# Fitting a minibinder to the helices of an LprI family protein

A phenylalanine stands out on one helix of this target, with an arginine roughly a turn away on either side. It offers a binder an aromatic ring to cover and two positive charges to reckon with. The target is a lysozyme inhibitor LprI family protein from Massilia, possibly a single domain of it, and the binder is a helical protein of 73 residues.

Target sequence: MAVDRLQAVAAIEQCNQFSQFYIRECLKKLATGSAAVLKQAEARAAATIAGWDESPTYIKEAGLKLRAANASFVRDRQVQCAFASALTGGGAGNSHEIKRLACVADMNARRTFQLDRDTGKLVPE

Starting binder: SEEEKKLVKEIVESLIKEYGGDKLSPEDREAIIFLAFMVYRYIKEDYGDDLSPEELSRIIRNAVKSAIEAFLQ

Folding the sequences together gives this model.
Amino acid sequence: MAVDRLQAVAAIEQCNQFSQFYIRECLKKLATGSAAVLKQAEARAAATIAGWDESPTYIKEAGLKLRAANASFVRDRQVQCAFASALTGGGAGNSHEIKRLACVADMNARRTFQLDRDTGKLVPE
Amino acid sequence: SEEEKKLVKEIVESLIKEYGGDKLSPEDREAIIFLAFMVYRYIKEDYGDDLSPEELSRIIRNAVKSAIEAFLQ
């Protein structure tokens, strides 16, 4: 089954080292922090494209595609994490928030890595 | 690997000393460590051993610097 990577739960694993009393607060911190980290990764990606040693036509196209991709990611994150939260069903009230926050943190961290990796190819060593 | 995880931890500690100092709470430092290891996990899931240590370090350093800046604001 090719579903082993569908849901990254790294944030829950990191915060699960604490008691359940603290897990929600840890996840709130990670969701907020990872969103800020992602915002800066988006800025780095844009700056890297703007300084790319390529013709202005391709630089402009890449910048437009980056902005479109960033906007699409925001909507996808909201939809995906609403879905992840819904899968907790009628469980305890905190379970929905915990799942949503973990989903947000995980998606932000993965997107941050992807942006840095993909645009890093444009920078000479 | 355990060597790579040690490297990630050293990167986080070094950057916190350089940019964060005493201005970060213990909770913020812990969150920065967690974010670095989340990024490390996705690097390993997507690329395994295909990334050079230099590229791994660069990506981790970028994420950690960003997290420090975010928590200091």

That ring is the target's Phe113, flanked by Arg110 and Arg117. The binder lays its second helix across the site, while its third reaches the target's Val37, Gln40 and Arg44. All structures here are computed, and every effect comes from a model's assessment of the interface rather than from an experiment.

Each variant carries one or two edits to the binder and is compared with the parent sequence, the best design up to that point.

## The central helix and its flanks

M38Y replaces a methionine in the middle of helix 2 that nestles among the target's Ala11, Ala105, Asp106 and Ala109. Predicted affinity decreases. The model cannot place this variant with confidence, so its contacts are unknown, but a rigid phenol may be too bulky for a spot that a flexible chain fills.

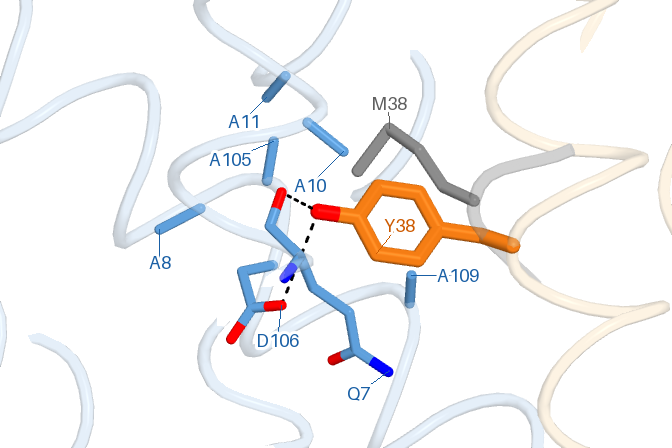
The M38Y edit near the target's Ala11, Ala105, Asp106 and Ala109, with the old side chain in gray, the new one in orange and target residues in blue. These views use one predicted model apiece and draw its polar contacts as dashes; some don't hold up in repeat predictions, and the text doesn't count them.

E45V and D46G remove two acids from the end of helix 2. Both form salt bridges with the target's Arg110, and Asp46 also leans on Phe113. The variant is predicted to bind more weakly, with no reliable docking position. Lost charge pairing could be responsible, as could glycine's tendency to loosen a helix; the two edits cannot be separated.

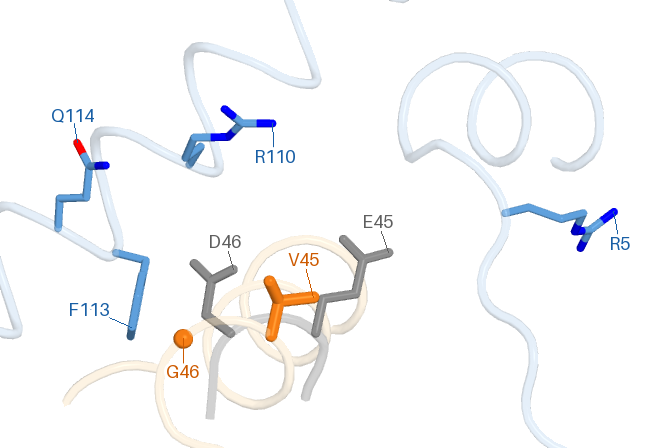
E45V and D46G beside the target's Arg110, Phe113 and Gln114.

On helix 3, S66T comes paired with E69Y. Ser66 rests against the target's Val37 and Gln40 and hydrogen bonds to Gln40 and Arg44, while Glu69 only grazes Gln40. Together the edits are expected to hurt. The placement is again uncertain. Both side chains grow, so crowding is plausible, though neither can be singled out.

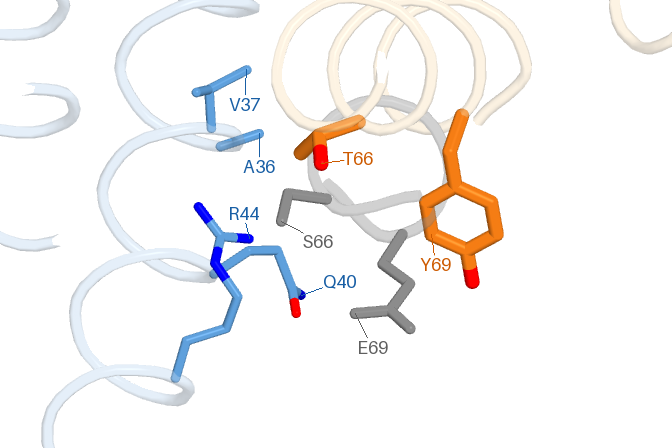
S66T and E69Y with the target's Val37, Gln40 and Arg44.

Y42F takes the hydroxyl off a tyrosine that lies against the target's Asp106, Ala109 and Arg110. Predicted affinity increases sharply. The phenylalanine keeps all three neighbors and adds the target's Ala10 and Phe113. A hydroxyl is costly to bury without a good partner, and the plain ring probably settles more easily into this partly nonpolar patch. Y42F joins the parent sequence.

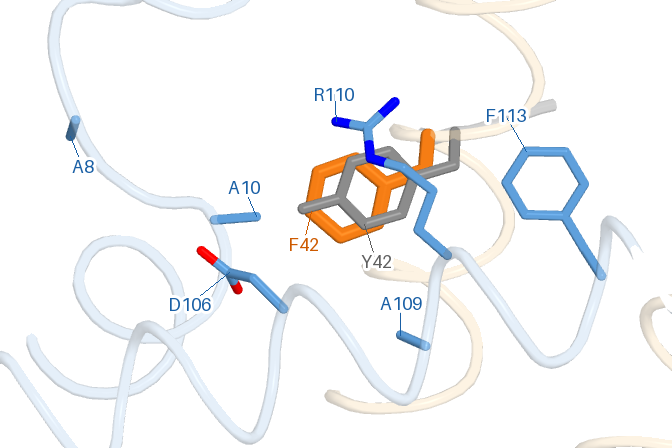
Y42F among the target's Ala10, Asp106, Ala109, Arg110 and Phe113.

Next door, R41Y swaps out an arginine that touches the target's Ala10 and pairs with Glu13. By the model, this variant is much less likely to bind. The tyrosine merely brushes the target's Gln14, and the binder's Phe42 loses contact with Phe113. The salt bridge is gone too, but the larger problem may be a stiff ring disturbing the packing beside it.

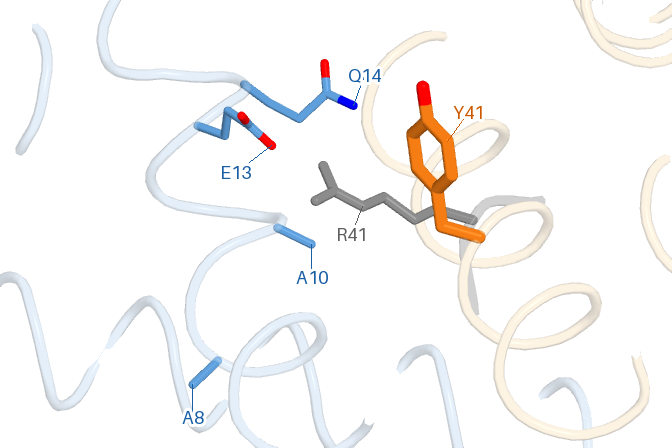
R41Y near the target's Ala10, Glu13 and Gln14.

V39Q puts a longer, polar side chain in place of a valine that contacts the target's Ala109. The binder is now predicted to bind more tightly. Gln39 reaches the target's Thr112, and the binder's Arg41 picks up Ala8, Val9 and a salt bridge to Asp106, although Asp46 lets go of Arg110. Glutamine's reach may suit this position, with the surrounding adjustments possibly contributing. V39Q is carried forward.

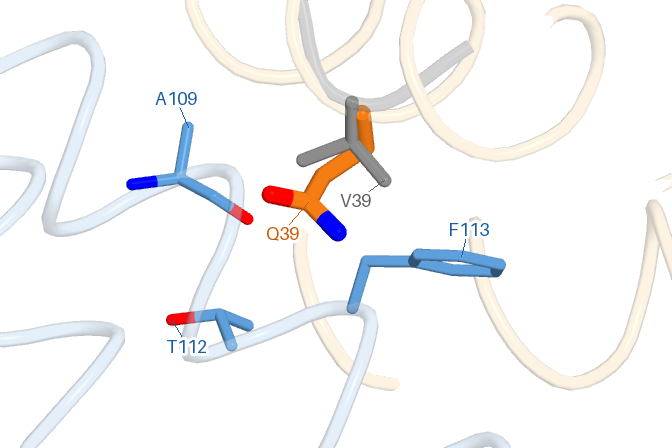
V39Q alongside the target's Ala109, Thr112 and Phe113.

## Around the target's first helix and Phe113

F37M changes a binder phenylalanine that sits on the target's Leu6. A large decrease in predicted affinity follows. The methionine contacts the target's Gln14 instead, and the binder's Arg41 trades Asp106 for Glu13. The broad ring may help hold the target's N-terminal segment in a way that a thin chain cannot.

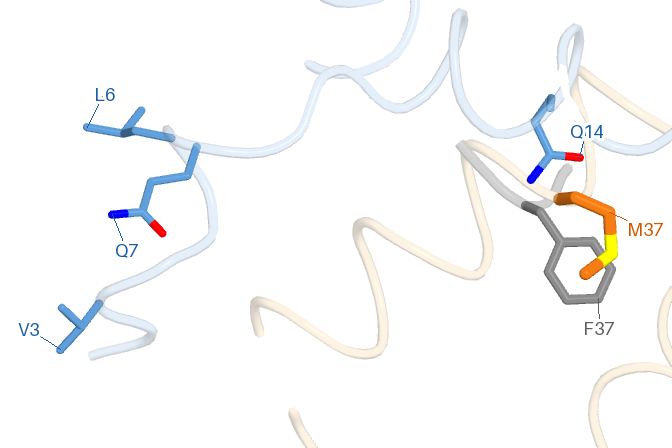
F37M with the target's Val3, Leu6, Gln7 and Gln14.

Another variant combines F37E with K9Q, replacing the same ring on the target's Leu6 and a helix 1 lysine that touches the target's Val3. It is predicted to bind more weakly. Gln9 finds no lasting partner, Glu37 only skims the target's Gln14, and the binder's Phe42 slips off Phe113. This fits a preference for a ring at position 37, though the edits are confounded and the contacts do not explain why the drop is smaller than with methionine.

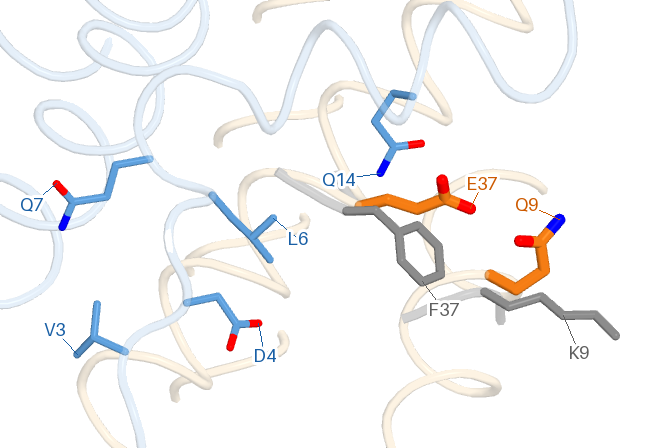
F37E and K9Q near the target's Val3, Leu6 and Gln14.

D46E lengthens an acid by one carbon. In the current parent sequence, Asp46 lies against the target's Phe113 and forms a salt bridge with Arg117. This modest edit is expected to hurt badly. Glu46 keeps both partners, but the binder shifts: its Phe34 leaves the target's Phe18 and Cys26, and its Leu35 leaves Leu30. Perhaps the longer side chain can hold the same salt bridge only by displacing the helix.

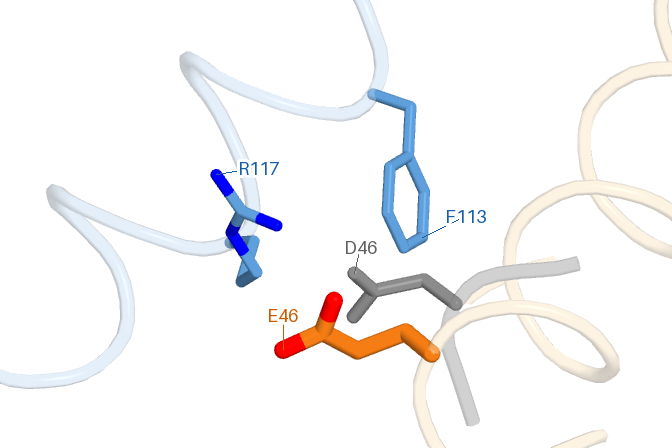
D46E next to the target's Phe113 and Arg117.

M38I tries a branched side chain where methionine meets the target's Ala11, Ala105, Asp106 and Ala109. Predicted affinity is essentially unchanged, and the edit is not kept. Isoleucine turns toward the target's Ala10, Ala11 and Gln14. Set beside the tyrosine result, this suggests room for a medium aliphatic residue in more than one orientation.

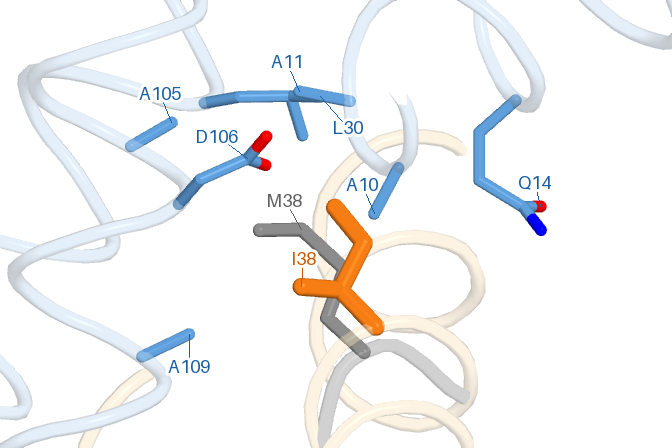
M38I between the target's Ala10, Ala11 and Gln14 and its Ala105, Asp106 and Ala109.

## The Leu30 patch and the adjoining helix surface

F34S removes a large binder ring that contacts the target's Leu6, Gln14, Phe18, Cys26 and Leu30. The variant is about as likely to bind as before, by the model, so the parent sequence stands. Serine retains only Gln14 and Leu30, while the binder's Met38 gains Ala10 and its Gln39 gains Ala109. Those adjustments may compensate, or the ring may contribute less than its many neighbors suggest.

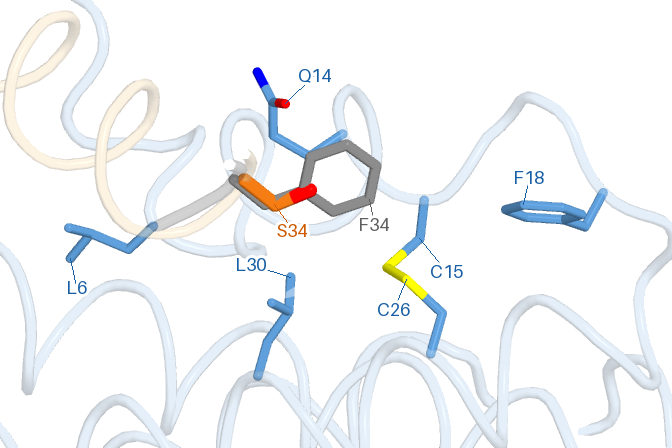
F34S facing the target's Gln14, Phe18, Cys26 and Leu30.

Near the start of helix 2, E27Y replaces a glutamate that rests on the target's Lys29. Predicted affinity decreases steeply. The tyrosine reaches the target's Tyr22 and Cys26 as well as Lys29, but the binder moves and its Leu35 comes off Leu30. New contacts at the rim seem to come at the expense of the central fit, and a negative charge near the lysine is lost as well.

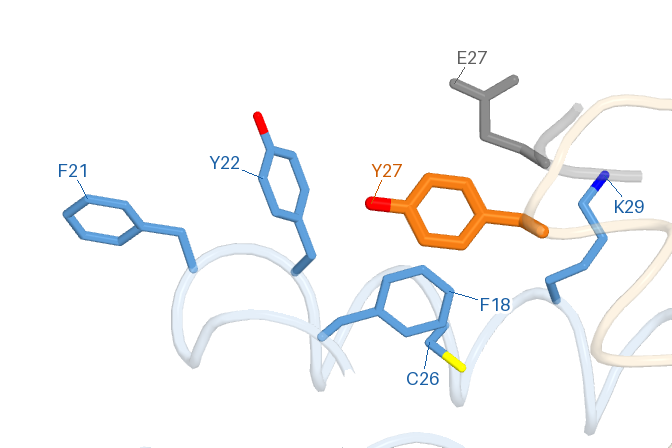
E27Y beside the target's Tyr22, Cys26 and Lys29.

L35A trims a leucine that covers the target's Leu30, Gly33 and Ser34. The result is predicted to bind far more weakly. Alanine makes no steady contact, the binder changes position, and its Asp28 loses the salt bridge to Lys29. Glycine and serine leave a shallow depression on the target helix, which leucine probably fills to keep the two proteins in register.

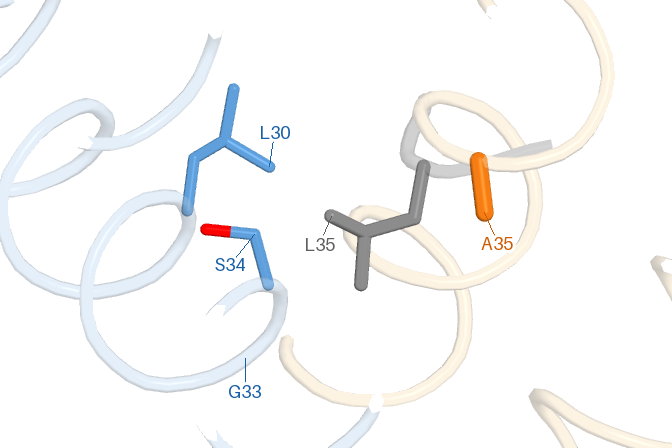
L35A opposite the target's Leu30, Gly33 and Ser34.

A67W places tryptophan on helix 3, where alanine just reaches the target's Val37. By the model, binding becomes much less likely. The indole does pack against Val37, but the binder is displaced and its Leu35 loses the target's Gly33. The large ring likely acts as a wedge between closely spaced helices.

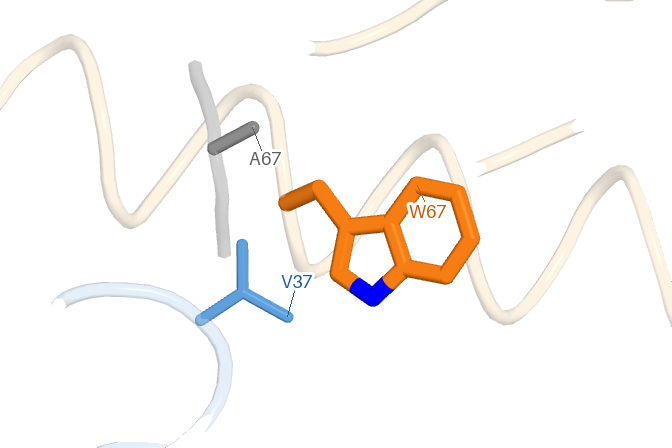
A67W and the target's Val37.

L35F enlarges the leucine lying over the target's Leu30, Gly33 and Ser34. This edit is expected to hurt. The ring contacts the target's Val37 and Thr112 instead, the binder shifts, and its Met38 loses Ala11. With alanine apparently too short and phenylalanine settling elsewhere, position 35 seems to depend on shape as well as hydrophobicity.

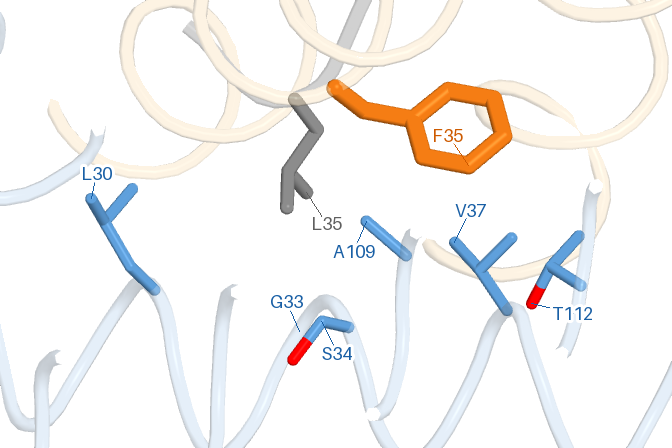
L35F among the target's Leu30, Gly33, Ser34, Val37 and Thr112.

## Polar contacts and the sides of helix 2

D28Q and S66V alter two polar contacts at once: Asp28's salt bridge with the target's Lys29, and Ser66's hydrogen bond to Arg44 alongside Val37 and Gln40. Predicted affinity decreases substantially. Gln28 has no regular partner, Val66 scarcely meets the serine's former neighbors, and the binder sits differently. Either loss could matter. Both variants with a branched residue at position 66 fare poorly, but each carries a second edit.

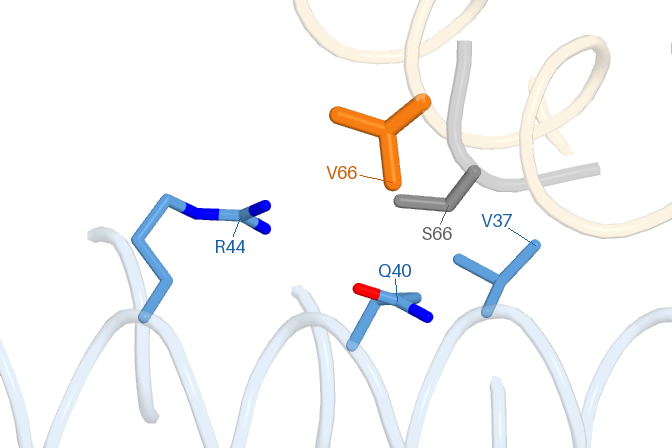
S66V near the target's Val37, Gln40 and Arg44.

F34S returns, now with K44H. Phe34 touches the target's Leu6, Gln14, Phe18, Cys26 and Leu30, whereas the binder's Lys44 has no consistent contact with the target. This pair is predicted to bind more tightly, and both edits enter the parent sequence. Ser34 again keeps Gln14 and Leu30, and the binder's Arg41 pairs with Glu13. Since F34S alone is neutral, the gain points to K44H or the combination. His44 makes no steady contact either, so the reason remains unclear.

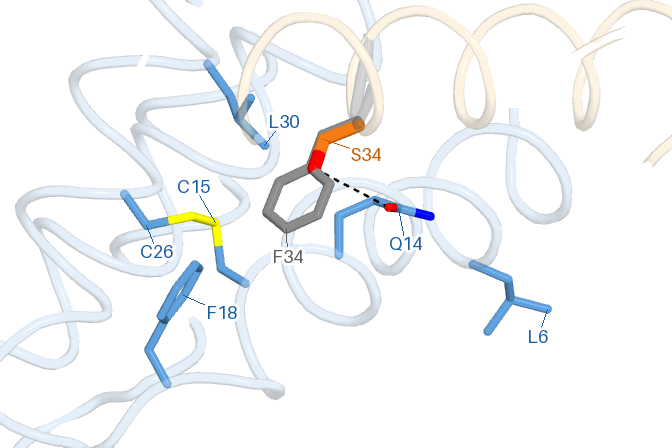
F34S with the target's Leu6, Gln14, Phe18, Cys26 and Leu30.

M38I is then combined with R41A. Here Met38 contacts the target's Ala10, Ala11, Ala105, Asp106 and Ala109, and Arg41 touches Ala10 and bridges to Glu13. Predicted affinity holds about level, and neither edit is retained. Ile38 again faces Ala10, Ala11 and Gln14, while Ala41 lightly touches Leu6 and Ala10. The salt bridge looks dispensable in this setting, which suggests that tyrosine's earlier trouble comes more from its shape.

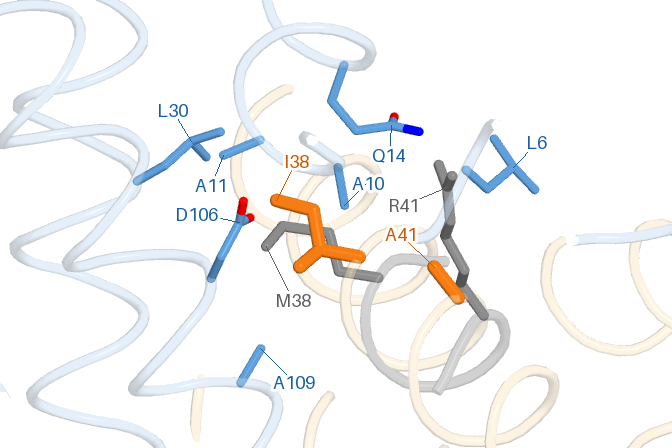
M38I and R41A near the target's Leu6, Ala10, Ala11 and Gln14.

E69K reverses the charge of a helix 3 residue that barely reaches the target's Gln40. The edit is expected neither to help nor to hurt, and the parent sequence stays as it is. Lysine makes the same glancing contact, probably because this position faces mostly solvent.

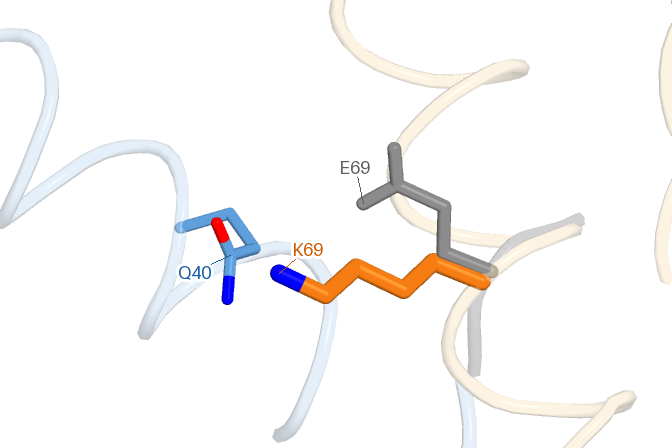
E69K beside the target's Gln40.

## What this target wants

The best design overall carries F34S, V39Q, Y42F and K44H. It is predicted to bind far more tightly than the starting binder, and the model is confident in its interface.

Final binder: SEEEKKLVKEIVESLIKEYGGDKLSPEDREAIISLAFMQYRFIHEDYGDDLSPEELSRIIRNAVKSAIEAFLQ

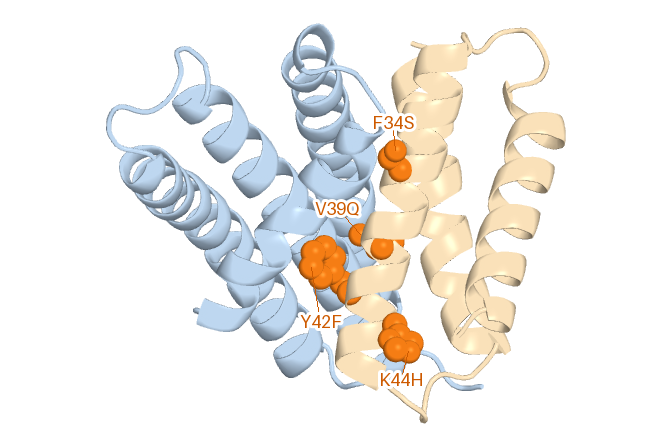
The final complex, with the target in pale blue, the binder in pale orange and side chains that differ from the start as orange spheres.

The predictions favor a binder whose second helix does most of the work. Position 42 does best with a plain phenyl ring, set against the target's Ala109, Arg110 and Phe113, with the binder's Ile43, Tyr47 and Ile59 also covering Phe113. Position 35 calls for leucine over the target's Leu30, Gly33 and Ser34. Methionine or isoleucine suits position 38 among the target's alanines, and phenylalanine is the best residue tried at 37.

Among polar residues, the model prefers glutamine at 39, which in the final design touches the target's Thr112 and hydrogen bonds to the backbone of Ala109. It also prefers the short aspartate at 46, paired with Arg117. The binder's Asp28, Glu45 and Ser66 are sensible to keep, although they change only in paired edits. Position 34 tolerates serine, 69 accepts either charge, and histidine at 44 accompanies a gain that the contacts leave unexplained.

The main thing to avoid is bulk where the fit is already close or easily disturbed: new aromatic residues at binder positions 27, 35, 38, 41 and 67 all lower predicted affinity. On this target, the predictions favor keeping the central helix seated over collecting extra contacts around it.